# Edits to an antibody Fv modelled against a sigma 54 modulation protein

The surface covered by the antibody spans a set of strands, a helix bearing lysines and an acidic C-terminal tail. It belongs to the sigma 54 modulation protein / S30EA ribosomal protein from Pirellulaceae. All structures are predicted, and each effect reported here rests on a computed assessment of the interface, not on a measurement.

Target sequence: MQVSVSARHGNLQPGDQQLIVEKTEKLRRLYDRISAIEVTVDLENLDKPSLEIRVSAEKTDDCISTGEANTVISALDSAIPKMEQQLRKLKDKKTGHRNTPHKHIESVVTDDDDE

Starting Fv: VH: QVQLVQSGAEVKKPGASVKVSCKASGYIPKFYFIHWVRQAPGQGLEWIGKILYHFGSTHFNQKFEDRATLTVDRSTSTVYMELSSLRSEDTAVYYCAKRKRGGFAYWGQGTTVTVSS VL: DIQMTQSPSSLSASVGDRVTITCRTSGNVDGELAWYQQKPGKAPKLLIYNANNLADAVPSRFSGSGSGTDYTLTISSLQPEDFATYYCQHSYYYPWTFGGGTKVEIK

Backbone model:
């Protein structure tokens, strides 16, 4: 599994890059066929950074989520749950557990939806 | 509220390409997807793919992945869908659409693409 | 791919009738299902999202229900403006797919 982190309109601090790698590598626990994780950070507004997580997996669809917050790590923390939801659906598709309900999902929100 | 305005009708020959534009206006969040859906005459709806406006990342229905291209021009706030190697079965109305909470709440007016000899 | 089977493919009904349209999915879509109305020459219009939520400005005579693989759109009292084609669509995993449609015609 390959994890890459890049920034637009600025440079990431080394501590943020390392923490992004650590937090996104944990996504592998949800789906072990992940081949790549790409995080792109936009630093055009330093007071409100944003980012995209893109997850590629073997013989399957890529997953995309976004986050925006007051810090890079907070933006990441808002994007990770959206990615986790997509990965759980992907796992359900590949393992044939289609009859297992996702009970207690408080909101059915995709990364495509407006708030 | 969001409005999606598409480019006008196109007539193409087999083997050509078509490029359809979709311009979003109104109150639009910074991060949003534009989806593309088509409808052949007298038939149902088919999802083509999506593009994340701000970052440009795309996801395609596997059926179209080798012929469809989605791009963004942020200077004009416009998304483009290009379909290459056109066939007669690509004759359809092409829609751009945007979601709100679980469904495509906003649709462009549609662009008729006719592929004929 | 999730196959979306709508029933019936067409129906004839009178103003005031109760109309029920079903959508069966080939795999669980866990309530991530929308319903659209489409009139000739027009873009689809969202009626129901997430199985049972009424979209903005949609009349209360429309309702949605169901779970898992079985979903239903109901029009409690059909009106003249409701003669159209109706589509279900899932957004559970890619590719997102639409049902084949149900044409509601005047009797």

Residues are numbered sequentially along each chain, not by an antibody scheme.

## Heavy-chain L52E and light-chain Y92K

Heavy-chain Leu52 rests on target Glu52 and Thr66, while light-chain Tyr92 contacts target Lys89 and hydrogen-bonds to target Asp92. Predicted affinity decreases sharply, and no reliable complex emerges. Each edit would put a charge beside a like charge, so repulsion at either site is plausible.

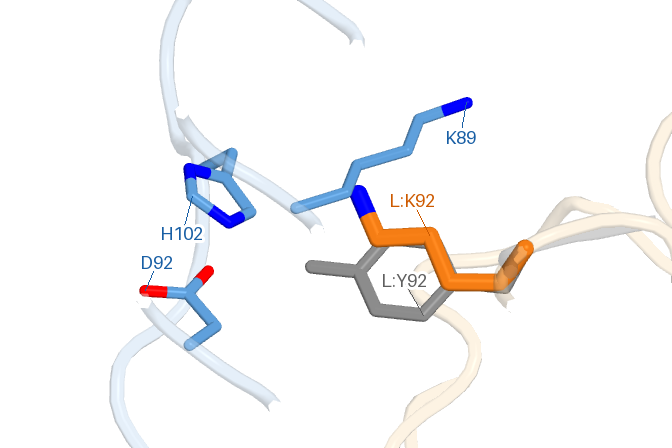
Light-chain Y92K, overlaid on the earlier pose near target Lys89 and Asp92, with the old side chain gray, the new one orange and target residues blue. Throughout, dashed lines are the polar contacts of just the one model drawn; a bond that most other predictions lack is treated as absent in the text.

## Light-chain D30L

Light-chain Asp30 has no persistent target contact. Predicted binding is essentially unchanged. The leucine only grazes target His102, probably too lightly to matter.

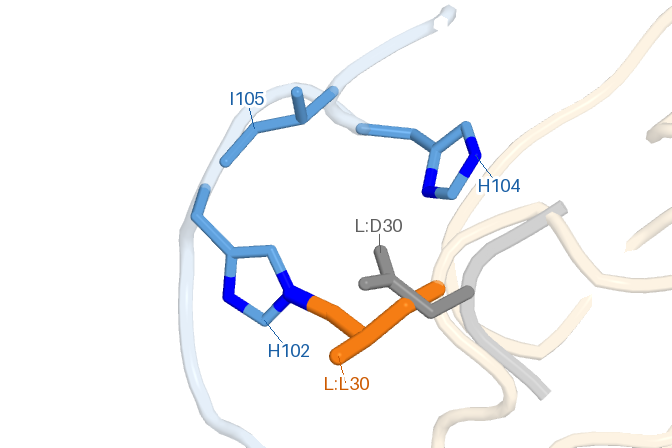
Light-chain D30L near target His102, His104 and Ile105.

## Light-chain G31N

Light-chain Gly31 likewise lacks a lasting contact. This mutant ranks higher and becomes the best design so far. Asn31 finds no steady partner either, but light-chain Tyr92 gains packing and a backbone hydrogen bond with target Lys93. The effect may be indirect, with asparagine restricting a loop that glycine leaves flexible.

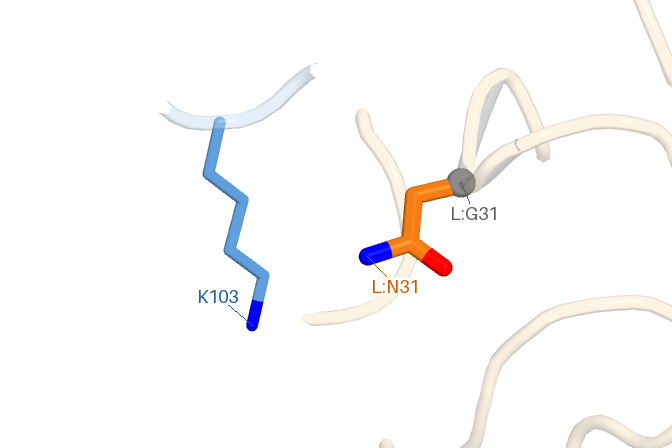
Light-chain G31N near target Lys103, with the old binder overlaid on the new pose.

## Heavy-chain H35N and light-chain E32Q

In the G31N design, heavy-chain His35 brushes target Asp112, and light-chain Glu32 forms a salt bridge with target Lys89 and lies against target Val108. The modelled interaction gets weaker. Asn35 remains marginal, while Gln32 holds Lys89 by a hydrogen bond alone. Losing the charge pair is a likely cost, though the edits are not separated.

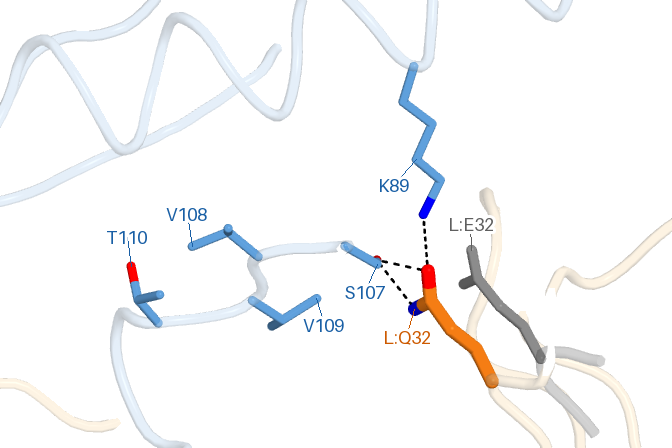
Light-chain E32Q beside target Lys89 and Val108.

## Heavy-chain F55Y and light-chain N28T

Heavy-chain Phe55 sits against target Thr40, Asp42, Ser50, Leu51, Glu52 and Thr66, with a backbone hydrogen bond to target Arg8. Light-chain Asn28 just reaches target His97. Predicted binding is greatly reduced. Tyr55 hydrogen-bonds to Ser50 and the Leu51 backbone, Thr28 has no steady contact, and the pose shifts, costing heavy-chain contacts with target Asp111. The snug site may not accommodate a hydroxyl without moving the antibody.

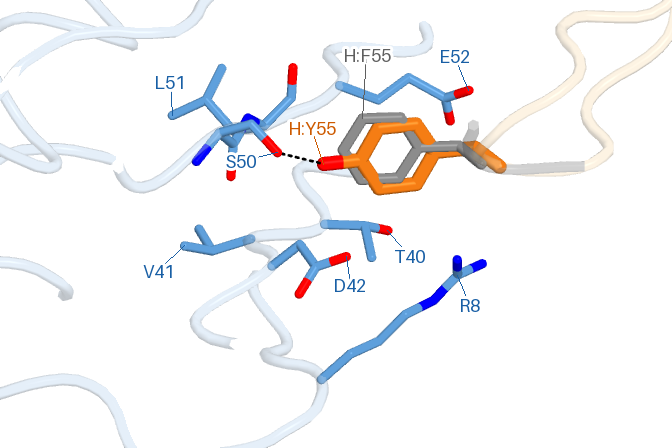
Heavy-chain F55Y among target Arg8, Thr40, Ser50 and Leu51.

## Heavy-chain S57T

Heavy-chain Ser57 hydrogen-bonds to target Glu52. The mutant ranks about level with the best design so far and is not retained. Threonine preserves the bond and adds packing on target Glu52, Arg54 and Ile64, which losses elsewhere may offset.

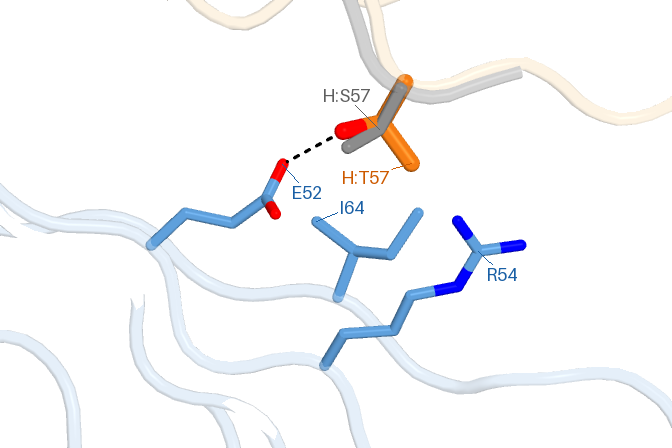
Heavy-chain S57T beside target Glu52, Arg54 and Ile64.

## Heavy-chain F55Y and light-chain W96N

Heavy-chain Phe55 occupies its site on the strands, and light-chain Trp96 leans on target Asp112. Predicted affinity decreases steeply, with no dependable pose. Tyr55 is again suspect, although removing the large tryptophan ring could contribute.

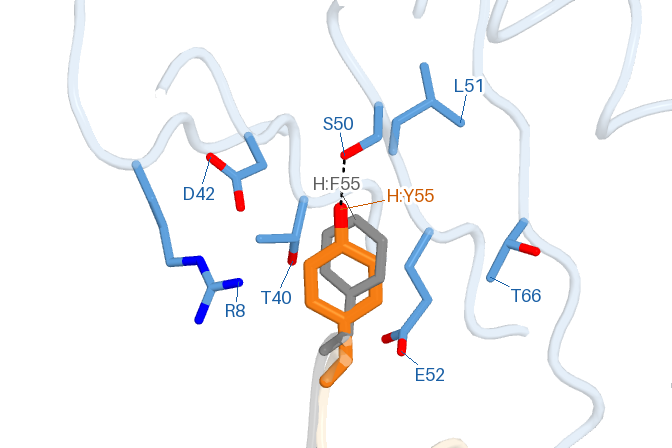
Heavy-chain F55Y with target Arg8, Asp42, Ser50 and Glu52.

## Light-chain Y92Q and W96Y

Light-chain Tyr92 lies against target Lys89 and Lys93, and light-chain Trp96 against target Asp112. Predicted binding is about the same, so neither edit is kept. In a shifted pose, Gln92 makes a backbone-to-backbone hydrogen bond with target Val109, and Tyr96 contacts the same valine. These new interactions seem to compensate for the old.

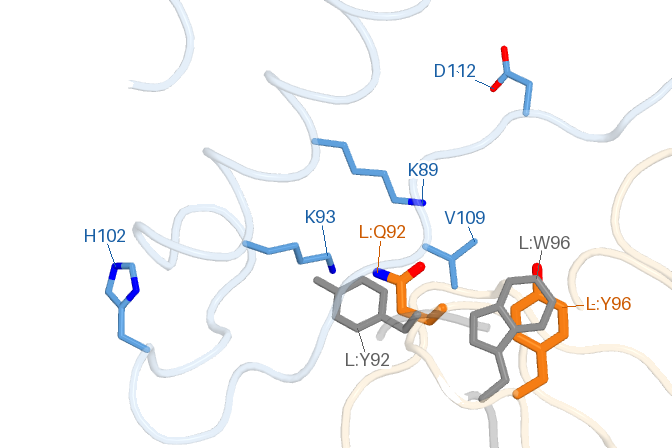
Light-chain Y92Q and W96Y with target Lys89, Lys93, Val109 and Asp112.

## Heavy-chain F55L and light-chain Y94R

Besides replacing heavy-chain Phe55 on the strands, this mutant changes light-chain Tyr94, which touches target Asp61 and hydrogen-bonds to target Asp112. It ranks far lower and cannot be placed with confidence. Leucine may fill the flat ring's site poorly, but the arginine could also be responsible.

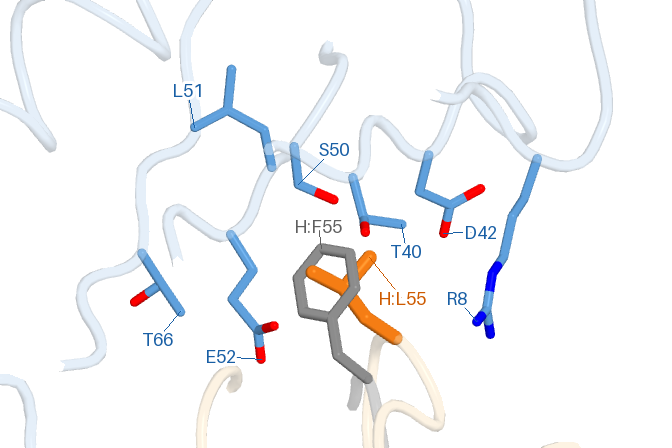
Heavy-chain F55L with target Thr40, Asp42, Leu51 and Glu52.

## Heavy-chain F33D and light-chain E32Y

Heavy-chain Phe33 contacts target Ile64, Asp111 and Asp112, while light-chain Glu32 pairs with target Lys89. The modelled interaction gets much weaker, and the binding mode is unresolved. Aspartate would bring negative charge to the acidic tail, and tyrosine cannot form the salt bridge, so both may do harm.

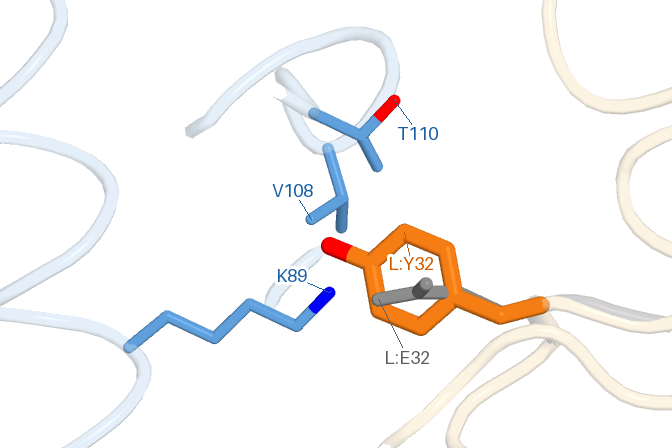
Light-chain E32Y overlaid on the earlier pose near target Lys89 and Val108.

## Light-chain E32K and Y93G

Light-chain Glu32 and Tyr93 engage target Lys89 and Lys93, respectively. Predicted binding is reduced. Lys32 now sits near the like-charged Lys89, and Gly93 scarcely reaches Lys93. Repulsion and lost packing are both plausible causes.

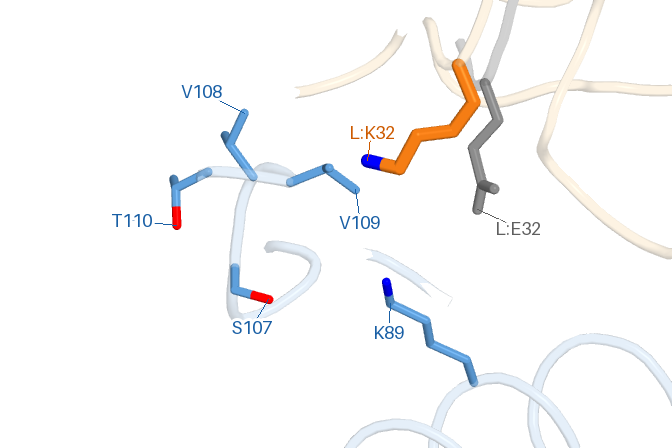
Light-chain E32K beside target Lys89 and Val108.

## Heavy-chain R101L

Heavy-chain Arg101 makes only glancing contact with target Asp113 and Asp114. Predicted affinity decreases. Leu101 gains a backbone hydrogen bond to Asp113, but heavy-chain Arg74 loses its salt bridge to target Glu44. Positive charge near the acidic tail may help even without close pairing.

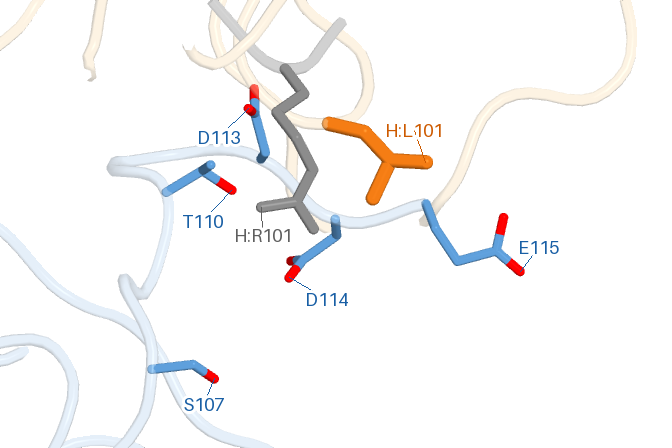
Heavy-chain R101L near target Asp113, Asp114 and Glu115.

## Heavy-chain R99H

Heavy-chain Arg99 lies along target Asp112 and forms a salt bridge with target Asp113. The mutant ranks lower. His99 merely skims target Asp114, presumably because this shorter, mostly neutral side chain cannot replace the charge pair.

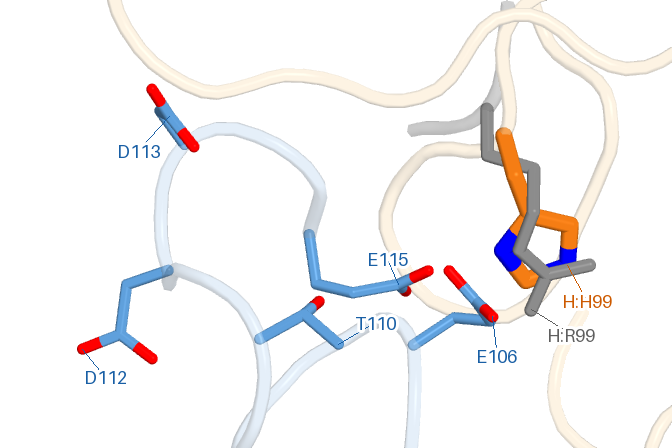
Heavy-chain R99H near target Asp112 and Asp113.

## Heavy-chain P29K and H54F

Heavy-chain Pro29 contacts target Asp114, and heavy-chain His54 hydrogen-bonds to target Asp42. Predicted binding is improved, and both edits join G31N in the best design so far. Lys29 lightly touches target Asp114 and Glu115, while Phe54 packs against target Asp42 and Ser50. Nearby, heavy-chain Lys30 gains a hydrogen bond to Ser50 and heavy-chain Phe31 reaches target Gly67. Broader packing on the strands, added charge near the tail, or both could account for the gain.

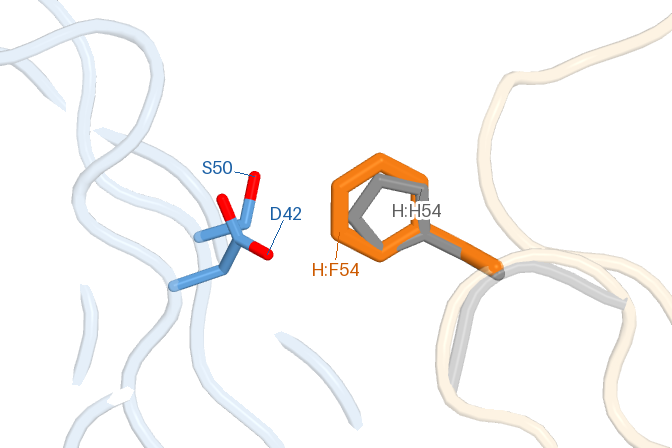
Heavy-chain H54F beside target Asp42 and Ser50.

## Heavy-chain F54H and light-chain E32Y

Heavy-chain Phe54 now covers target Asp42 and Ser50, and light-chain Glu32 still pairs with target Lys89. Predicted affinity decreases markedly. His54 regains its bond to Asp42, Tyr32 only packs on Lys89, and the pose moves, breaking the salt bridge from heavy-chain Lys98 to target Asp114. Every mutant lacking Glu32 has ranked lower, which suggests that its charge matters, though each carries a second edit.

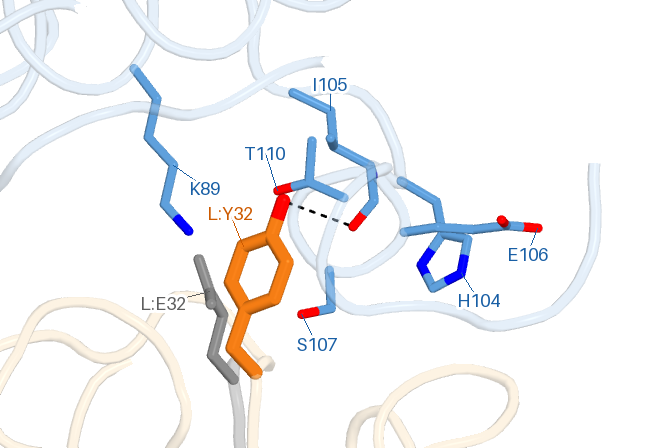
Light-chain E32Y near target Lys89, His104 and Ile105.

## Heavy-chain K30R and F31H

Heavy-chain Lys30 hydrogen-bonds to target Ser50 and both packs and pairs with target Glu68. Heavy-chain Phe31 spreads over target Ser50, Thr66, Gly67 and Glu68. The modelled interaction gets far weaker. Arg30 keeps the polar bonds but not the packing, and His31 hydrogen-bonds to Ser50 but leaves Thr66 and Gly67. Heavy-chain Phe54 and Phe55 also lose contacts, suggesting that the aromatic cluster is loosened.

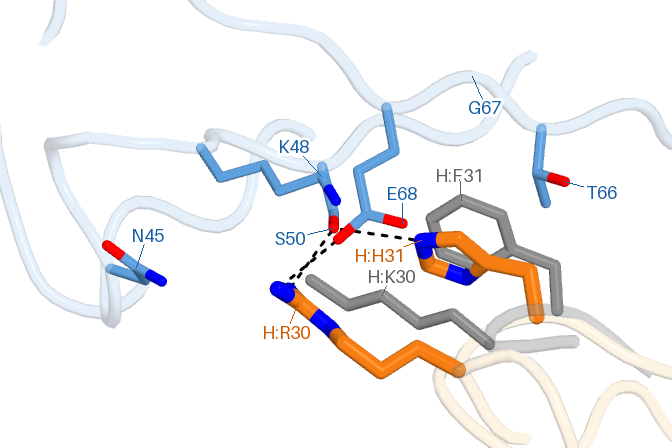
Heavy-chain K30R and F31H with target Ser50, Thr66, Gly67 and Glu68.

## Heavy-chain K100H

Heavy-chain Lys100 is only fleetingly in contact with target Asp113 and Asp114. Predicted binding is effectively unchanged, and the edit is not adopted. His100 stays peripheral, near Asp114, so this charge seems to matter less than those flanking it.

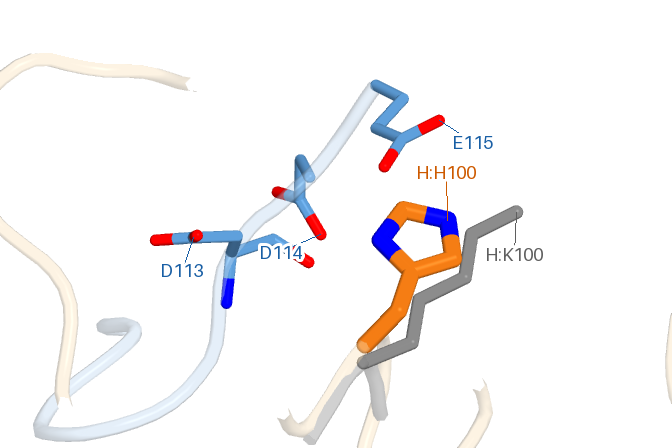
Heavy-chain K100H near target Asp113, Asp114 and Glu115.

## The final design

The best design overall carries light-chain G31N with heavy-chain P29K and H54F. It ranks far higher than the start, and its interface is predicted with confidence.

Final Fv: VH: QVQLVQSGAEVKKPGASVKVSCKASGYIKKFYFIHWVRQAPGQGLEWIGKILYFFGSTHFNQKFEDRATLTVDRSTSTVYMELSSLRSEDTAVYYCAKRKRGGFAYWGQGTTVTVSS VL: DIQMTQSPSSLSASVGDRVTITCRTSGNVDNELAWYQQKPGKAPKLLIYNANNLADAVPSRFSGSGSGTDYTLTISSLQPEDFATYYCQHSYYYPWTFGGGTKVEIK

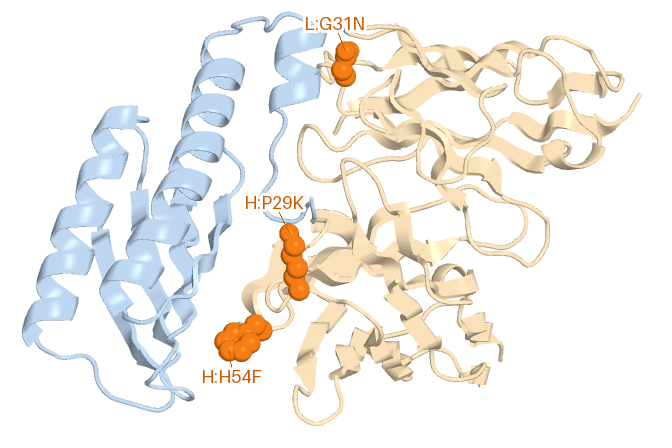
The final complex, with the target pale blue, the binder pale orange and side chains that differ from the start as orange spheres.

## What the predictions favor

On the strands, the predictions favor phenylalanines at heavy-chain positions 31, 54 and 55, covering the area around target Asp42, Ser50 and Thr66. Beside them, heavy-chain Lys30 pairs with target Glu68, and either serine or threonine at heavy-chain 57 hydrogen-bonds to target Glu52.

The acidic tail is best met by basic residues. Single edits support arginine at heavy-chain 99 and 101, while heavy-chain Lys50 and Lys98 supply further salt bridges and heavy-chain Phe33 adds packing. At the helix, the preferred designs keep light-chain Glu32 opposite target Lys89 and light-chain Tyr93 against target Lys93. Asparagine is favored over glycine at light-chain 31 despite making no steady contact.

The predictions argue against removing these charge pairs, placing like charges together, or putting tyrosine or leucine at heavy-chain 55. Much of that evidence comes from paired edits, so individual contributions remain uncertain.